# A helical minibinder against adrenodoxin-like protein

The target, adrenodoxin-like protein: MPKITFVNRDGSEKTVNAPAGLSILEAAHQNDIDLEGACEGSLACSTCHVYVEETWLNKLDEATEDEEDMLDLAFGLTEQSRLGCQIILTEELDGIKVKLPPATRNISV

The starting binder, 82 residues long: VDYEKYYREIYEYYLIFKGRSKEAREIFKDAAEEFIFVLEKLKEKRKRKGPDNERWEELEAAAAEAHFERFLRIMNEALAND

This is the structural model for those sequences.
């Protein structure tokens, strides 16, 4: 099973196992990682925004135009930004690390 | 997308939050600014995509509604905690 490391907003890390074929969003939800997904992976929101660790960026498929359009709705975009629902786990991504973006003004969860 | 509907909803919550604690009003302000940012980005993209982009129109509507429901969740939690 691929391993995924989530870097939380406070800097803590949690590594989980998830079967190949799940998205990073699905893996996060199945393991109680605080990654939002308001559209439940339907590519109709930007709330599953993550930063992909630099060493993993070039191992991902290119973002589609639709993903880039939805990603533009997110705050804090960088060249590492992707939508977690669009990254599908494979055995080649075993060990991928992603960082949750900071809450922009969310005081309660 | 009926953007006027979303701006009216934001205004309705502004009226509700006027009488709440400073902390609750700050939560409203931050959530409203975030949702307005999304709405303005969607309007900008609609102009760039043109009127006959059925795929974009579908995504635009879904995105506006998803972020509206996120805004509502934040508002409801802020009111419950106030």
């Amino acid at each position: 099973m691929p391993k995924i490391t989530f870097v939380n907003r406070d800097g803590s890390e949690k590594t989980v196992n998830a079967p190949a074929g799940l998205s990073i969003l699905e893996a996060a939800h199945q393991n109680d990682i605080d990654l939002e997904g308001a559209c439940e992976g339907s590519l109709a929101c930007s709330t599953c925004h993550v930063y992909v660790e630099e060493t993993w960026l070039n191992k991902l498929d290119e973002a589609t135009e639709d993903e880039e359009d939805m990603l533009d709705l997110a705050f804090g975009l960088t060249e590492q930004s992707r939508l977690g629902c669009q990254i599908i786990l494979t055995e080649e991504l075993d060990g991928i690390k992603v960082k949750l973006p900071p809450a922009t003004r969310n005081i309660s969860v | 997308v009926d953007y006027e509907k979303y701006y009216r909803e934001i205004y309705e919550y502004y009226l509700i939050f006027k009488g709440r604690s400073k902390e609750a009003r700050e939560i409203f302000k931050d959530a409203a600014e975030e949702f307005i940012f999304v709405l303005e980005k969607l309007k900008e993209k609609r102009k760039r995509k043109g009127p006959d982009n059925e795929r974009w129109e579908e995504l635009e509507a879904a995105a506006a509604e998803a972020h509206f429901e996120r805004f509502l969740r934040i508002m409801n939690e802020a009111l419950a905690n106030d």

The site combines an acidic helical stretch (Glu65, Asp66, Asp69, Asp72), the hydrophobic Met70, Leu73 and Phe75, and loops carrying Glu36, Ala44 to Thr47, and Arg105. The binder meets it with its second and third helices. Every structure and outcome here is computed rather than measured, with each mutation's effect inferred from a predicted interface. Mutations are always in the binder, and each mutant is built from, and compared with, the best design so far, the incumbent.

## Target Leu73 and Met70

In L42V+A62Y, binder Leu42 starts out against target Leu73, while Ala62 grazes target Ala44. Versus the incumbent, this mutant is probably the weaker binder. It has no reliable docked position, so its contacts cannot be read. Valine may fall short of Leu73, or tyrosine may crowd the loop.

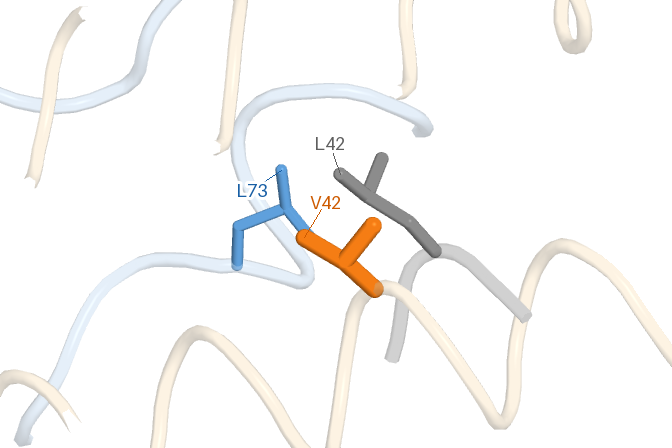
L42V beside target Leu73, with the old side chain gray, the new one orange and target residues blue. Only one of the repeated predictions is pictured each time, with dashes for its possible hydrogen bonds; a bond that most other predictions lack is treated as absent in the text.

L42I+W56Y alters the same leucine along with binder Trp56, which lies against target Asp69 and Met70. The change is predicted to hurt binding. Again the placement is uncertain. Isoleucine keeps leucine's volume but branches nearer the backbone, so shape may matter, although the new tyrosine could also be responsible.

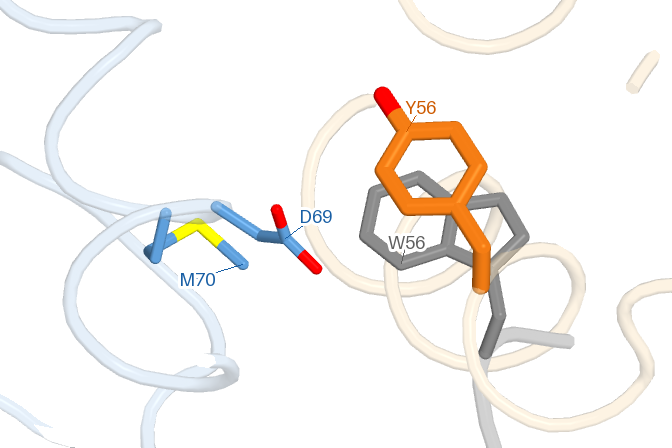
W56Y with target Asp69 and Met70.

## The edge around target Glu36

F37M+R55K+R70H replaces binder Phe37, which rests on target Phe75, and two arginines, salt-bridged to target Asp66 and Glu36 respectively. Under these mutations, predicted binding is essentially unaffected, and the incumbent stays. Met37 still covers Phe75, Lys55 keeps the bridge, and His70 hydrogen-bonds to Glu36 while touching target Thr47. Each replacement seems to do much of the old job.

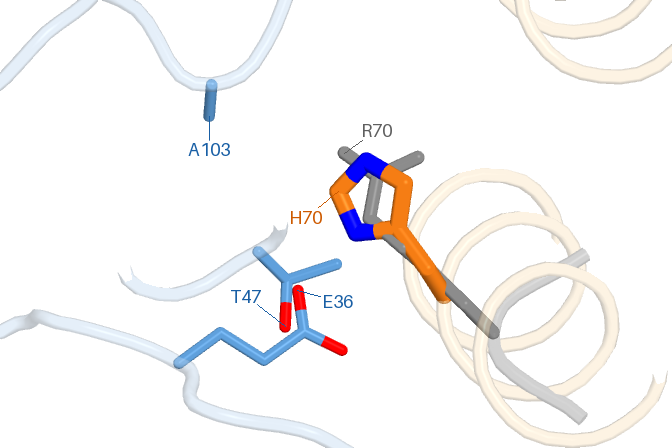
R70H with target Glu36, Thr47 and Ala103.

E9K+D30E+R70Y revisits binder Arg70 on target Glu36, and also changes Asp30, paired with target Arg105, and Glu9, which has no steady contact. This is probably an equally good binder, and it is not kept. Glu30 only brushes target Thr104 and Arg105, while Tyr70 lies against Glu36 and Thr47. Neither original salt bridge appears indispensable.

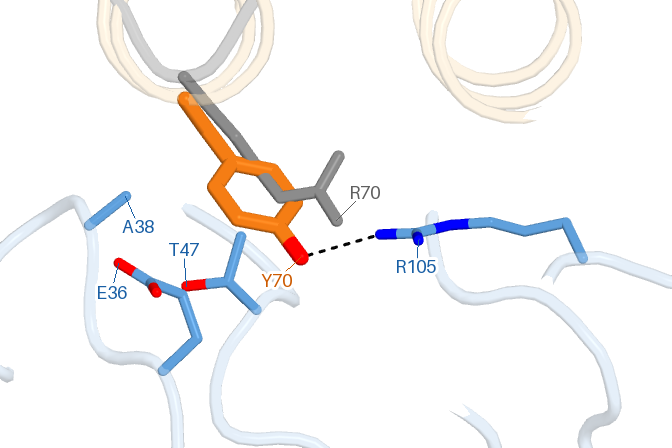
R70Y with target Glu36, Ala38, Thr47 and Arg105.

## Target Ala44 and the neighbouring helix

L59D+A62N changes binder Leu59, which leans on target Asp66, and Ala62 at the edge of target Ala44. The pair is expected to hurt binding. The model finds no convincing arrangement for the complex. A carboxylate facing Asp66 would plausibly repel it, though the asparagine is not ruled out.

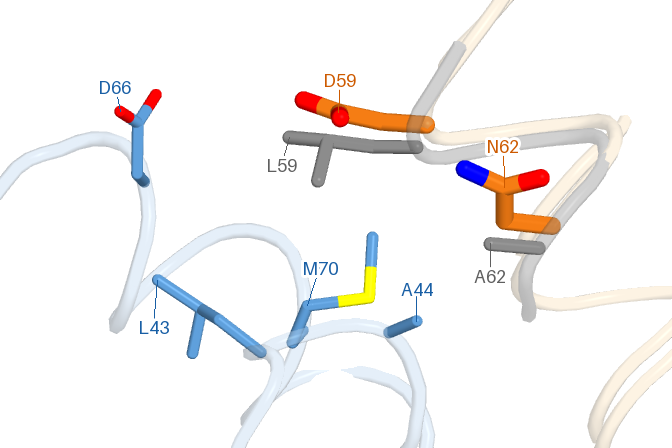
L59D+A62N with target Leu43, Ala44, Asp66 and Met70.

In E23D+E34L+A63G, binder Glu23 has no steady partner, Glu34 touches target Phe75, and Ala63 touches target Met70. Modelled binding is unaffected, so the incumbent stands. Leu34 turns to target Arg105, and Gly63 makes a backbone hydrogen bond with target Ala44. These gains may offset lost contacts with Met70 and the broken bridge from binder Asp30 to Arg105.

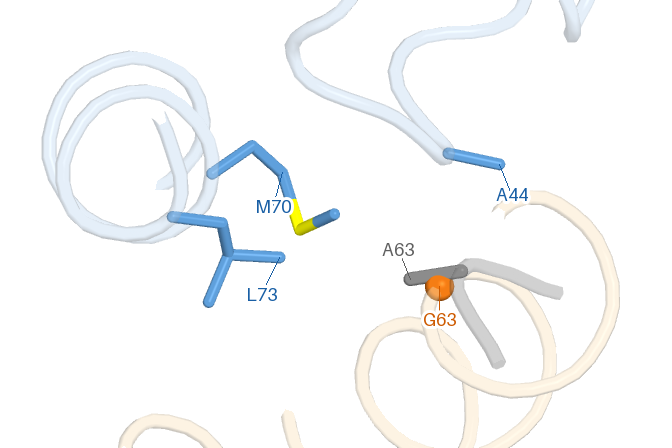
A63G with target Ala44, Met70 and Leu73.

F37W+L42I alters the binder residues covering target Phe75 and Leu73. This mutant is probably weaker than the incumbent. It cannot be docked with confidence. Tryptophan may be too bulky, but every mutant replacing Leu42 has so far behaved this way, which points to the leucine.

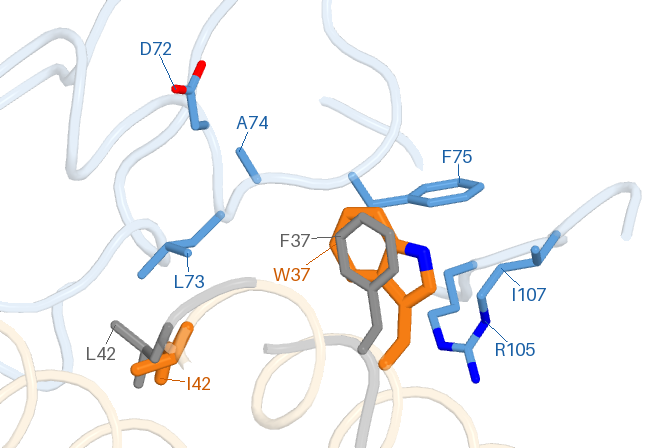
F37W+L42I with target Asp72, Leu73, Ala74, Phe75, Arg105 and Ile107.

## The periphery and target Phe75

Y13I+K29E+E77Y changes binder Tyr13 and Lys29, neither in steady contact with the target, and Glu77, which skims target Ser108. The change is predicted to help binding, and this mutant becomes the incumbent. None of the new residues holds a contact, and binder Asp30 loses its bridge to target Arg105, so the contacts do not explain the gain.

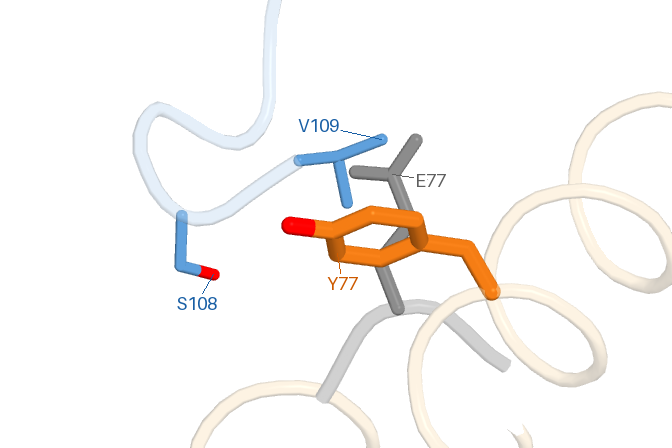
E77Y with target Ser108 and Val109.

F37I+A62L returns to the binder residues beside target Phe75 and Ala44. Predicted binding is unaffected, and the mutant is set aside. Ile37 lets go of Phe75 and binder Val38 leaves target Leu73. Meanwhile Leu62 settles against Ala44, and binder Lys41 hydrogen-bonds to the target backbone at Asp72 and Ala74, perhaps compensating.

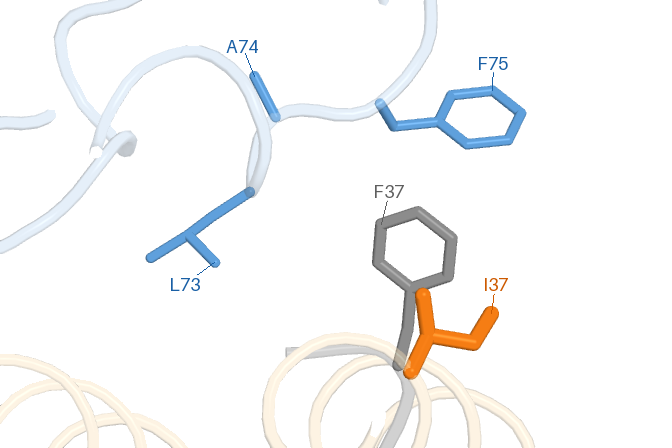
F37I with target Leu73, Ala74 and Phe75.

A31S+F37Y+I74Q combines another replacement of binder Phe37, on target Phe75, with changes at Ala31 and Ile74, which lack steady contacts. It is probably as good a binder as the incumbent, which remains. Tyr37 preserves the aromatic contact, while Ser31 and Gln74 hydrogen-bond to target Arg105. Such bonds may gain little because they replace bonds to water.

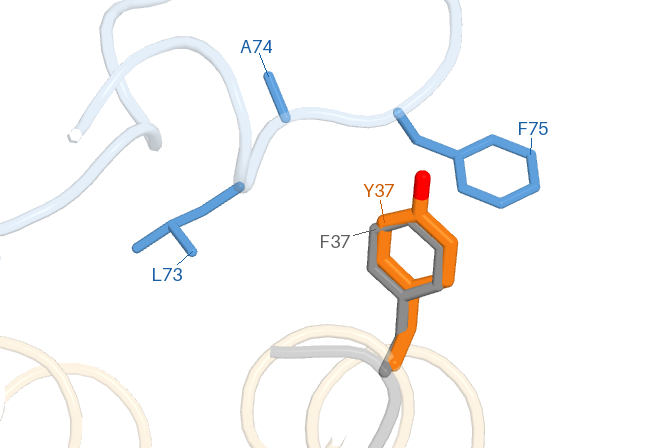
F37Y with target Leu73, Ala74 and Phe75.

F37L+A62N+I74A again changes the binder's contact with target Phe75, its light touch on target Ala44, and the unengaged Ile74. The combination is predicted to be neutral and is not carried forward. Leu37 still meets Phe75, and Asn62 only grazes Ala44. Since asparagine is tolerated here, L59D is the likelier cause of the earlier L59D+A62N result.

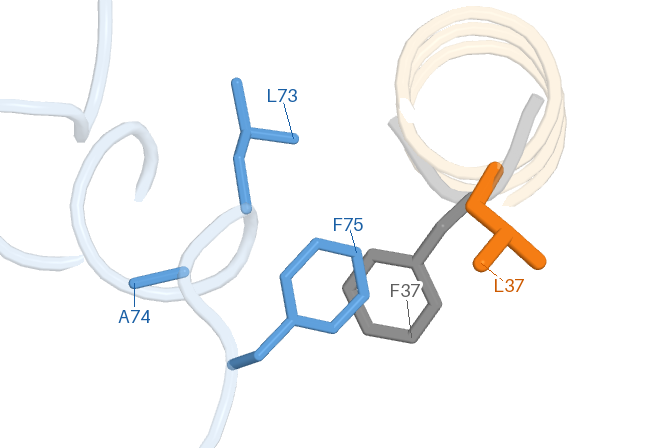
F37L with target Leu73, Ala74 and Phe75.

## The target's acidic helix

W56F+E58I changes binder Trp56, against target Asp69 and Met70, and Glu58, which has no steady contact. Under this pair, predicted binding is better, making it the new incumbent. Phe56 keeps only Asp69, but binder Arg55 now bridges to Asp69 and touches target Glu65, and binder Asp30 regains target Arg105. The smaller ring may give Arg55 room, or removing a negative charge may ease the approach to this acidic surface.

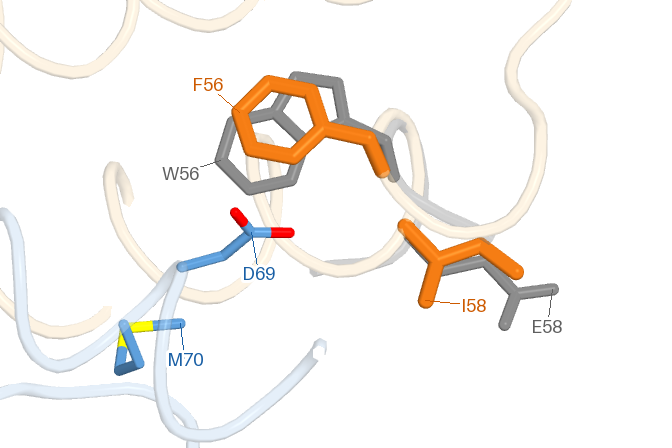
W56F+E58I with target Asp69 and Met70.

In E26R+K45L, binder Glu26 just reaches target Arg105, and Lys45 forms salt bridges with target Asp69 and Asp72. This is probably the weaker binder. Leu45 still touches both aspartates but cannot pair with their charges, and Arg26 brings a positive charge close to Arg105. Binder Arg48 picks up Asp72, while Arg55 loses Asp69. Either mutation could account for the cost.

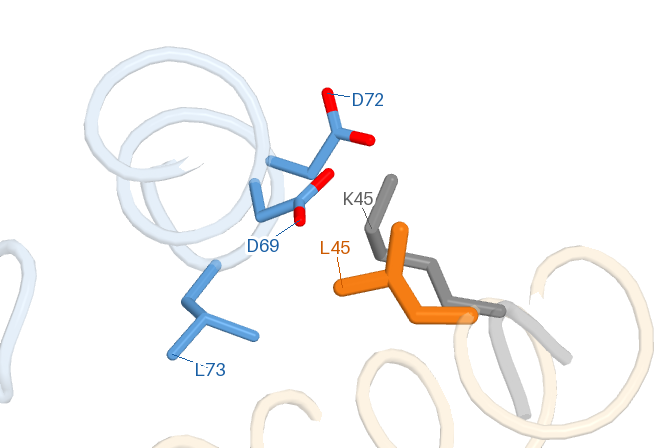
K45L with target Asp69, Asp72 and Leu73.

K5L+K43I+K49Q removes three binder lysines, of which only Lys49, bridging to target Glu65 and Asp69, has steady contacts. The change is predicted to help binding, and this mutant takes over as incumbent. None of the replacements holds onto the target, though binder Leu59 gains contact with Asp69. The contacts offer no clear explanation, but the bridges from the Lys49 loop appear dispensable.

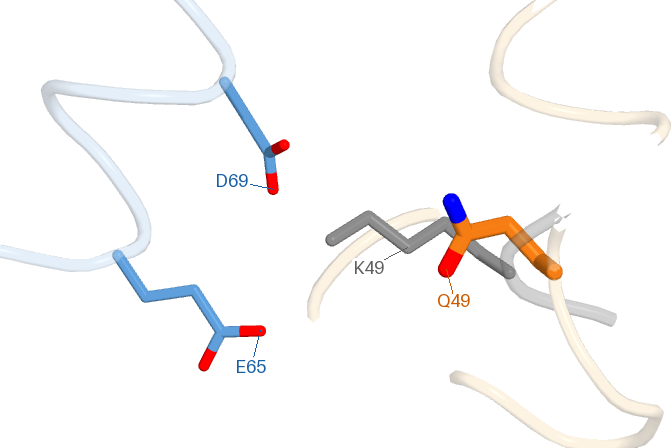
K49Q with target Glu65 and Asp69.

## From target Leu73 across to Arg105

F37D+V38Q+F56Y changes binder Phe37, now against target Ala74 and Phe75, Val38 against target Leu73, and Phe56, which by now only skims target Asp69. Predicted binding is much worse. No dependable complex emerges. Putting charged and polar groups on the hydrophobic patch is a likely cause, though Tyr56 has also appeared in an earlier undocked mutant.

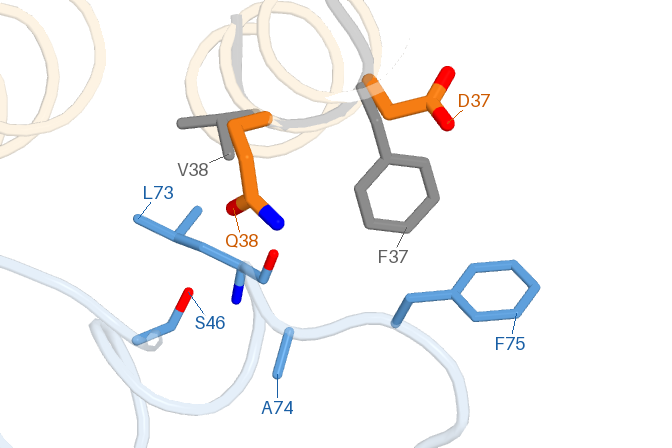
F37D+V38Q laid onto the incumbent's pose, with target Ser46, Leu73, Ala74 and Phe75.

V38I+R70V alters binder Val38, on target Leu73, and Arg70, which now spans target Glu36, Ala38 and Thr47, bridging to Glu36 and hydrogen-bonding to the backbone of target Arg105. This is probably a far weaker binder. Its placement is unresolved. Valine lacks the reach and polar groups of the arginine, histidine and tyrosine accepted at position 70, but Ile38 might also crowd Leu73.

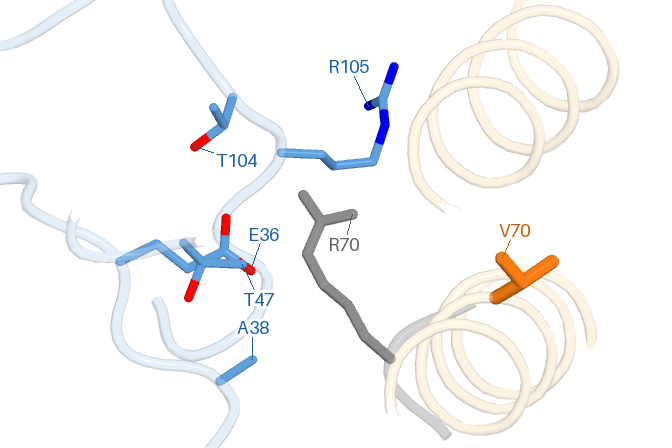
R70V laid onto the incumbent's pose, with target Glu36, Ala38, Thr47, Thr104 and Arg105.

In E34W+L42M+K45P, binder Glu34 lightly touches target Thr104 and Arg105, Leu42 sits on target Leu73, and Lys45 pairs with target Asp69 and Asp72. The change is predicted to hurt binding severely. The model cannot settle on a binding mode. Proline removes the charge and probably distorts the helix, while the lost leucine and the bulky tryptophan may add to the damage.

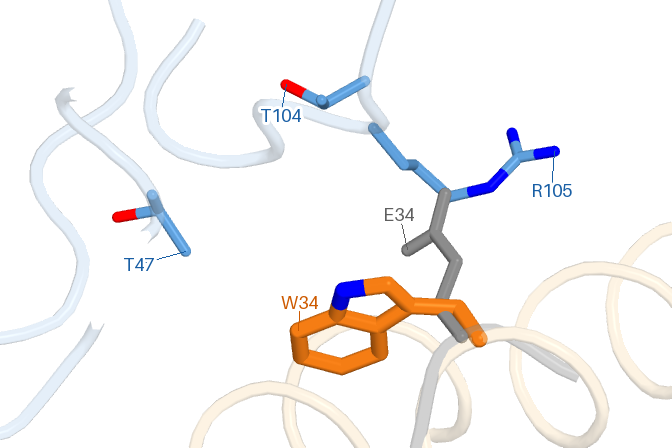
E34W laid onto the incumbent's pose, with target Thr47, Thr104 and Arg105.

## The whole interface

The best design carries Y13I+K29E+E77Y, W56F+E58I and K5L+K43I+K49Q: VDYELYYREIYEIYLIFKGRSKEAREIFEDAAEEFIFVLEKLIEKRKRQGPDNERFEILEAAAAEAHFERFLRIMNYALAND

It is predicted to bind far better than the start, with a confidently modelled interface. None of its new side chains is among the main contacts, so the gains seem largely indirect.

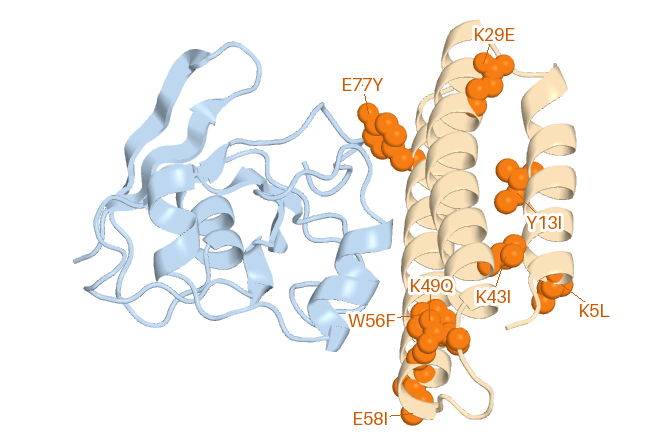
The final complex, with the target pale blue, the binder pale orange and the side chains that differ from the start as orange spheres.

Because the mutations come in groups, lessons about single positions remain inferences. The predictions favor a hydrophobic centre, with binder Val38 and Leu42 on target Leu73, and Leu59 and a small residue at 63 on target Met70. Every mutant replacing Leu42 loses its docking. Binder position 37, over target Phe75, is more forgiving and accepts Phe, Tyr, Met, Leu or Ile.

Around that centre, they favor positive side chains at binder positions 45 and 55 facing the target's acidic helix. Position 70 suits a long or ring-bearing polar residue reaching target Glu36 and Thr47. Binder His67, against target Cys45 and Ser46, is untested, and the bridge from binder Asp30 to target Arg105 appears optional. The models argue against acids at binder positions 37 and 59, proline within the second helix, a short hydrophobic residue at 70, and positive charge beside target Arg105.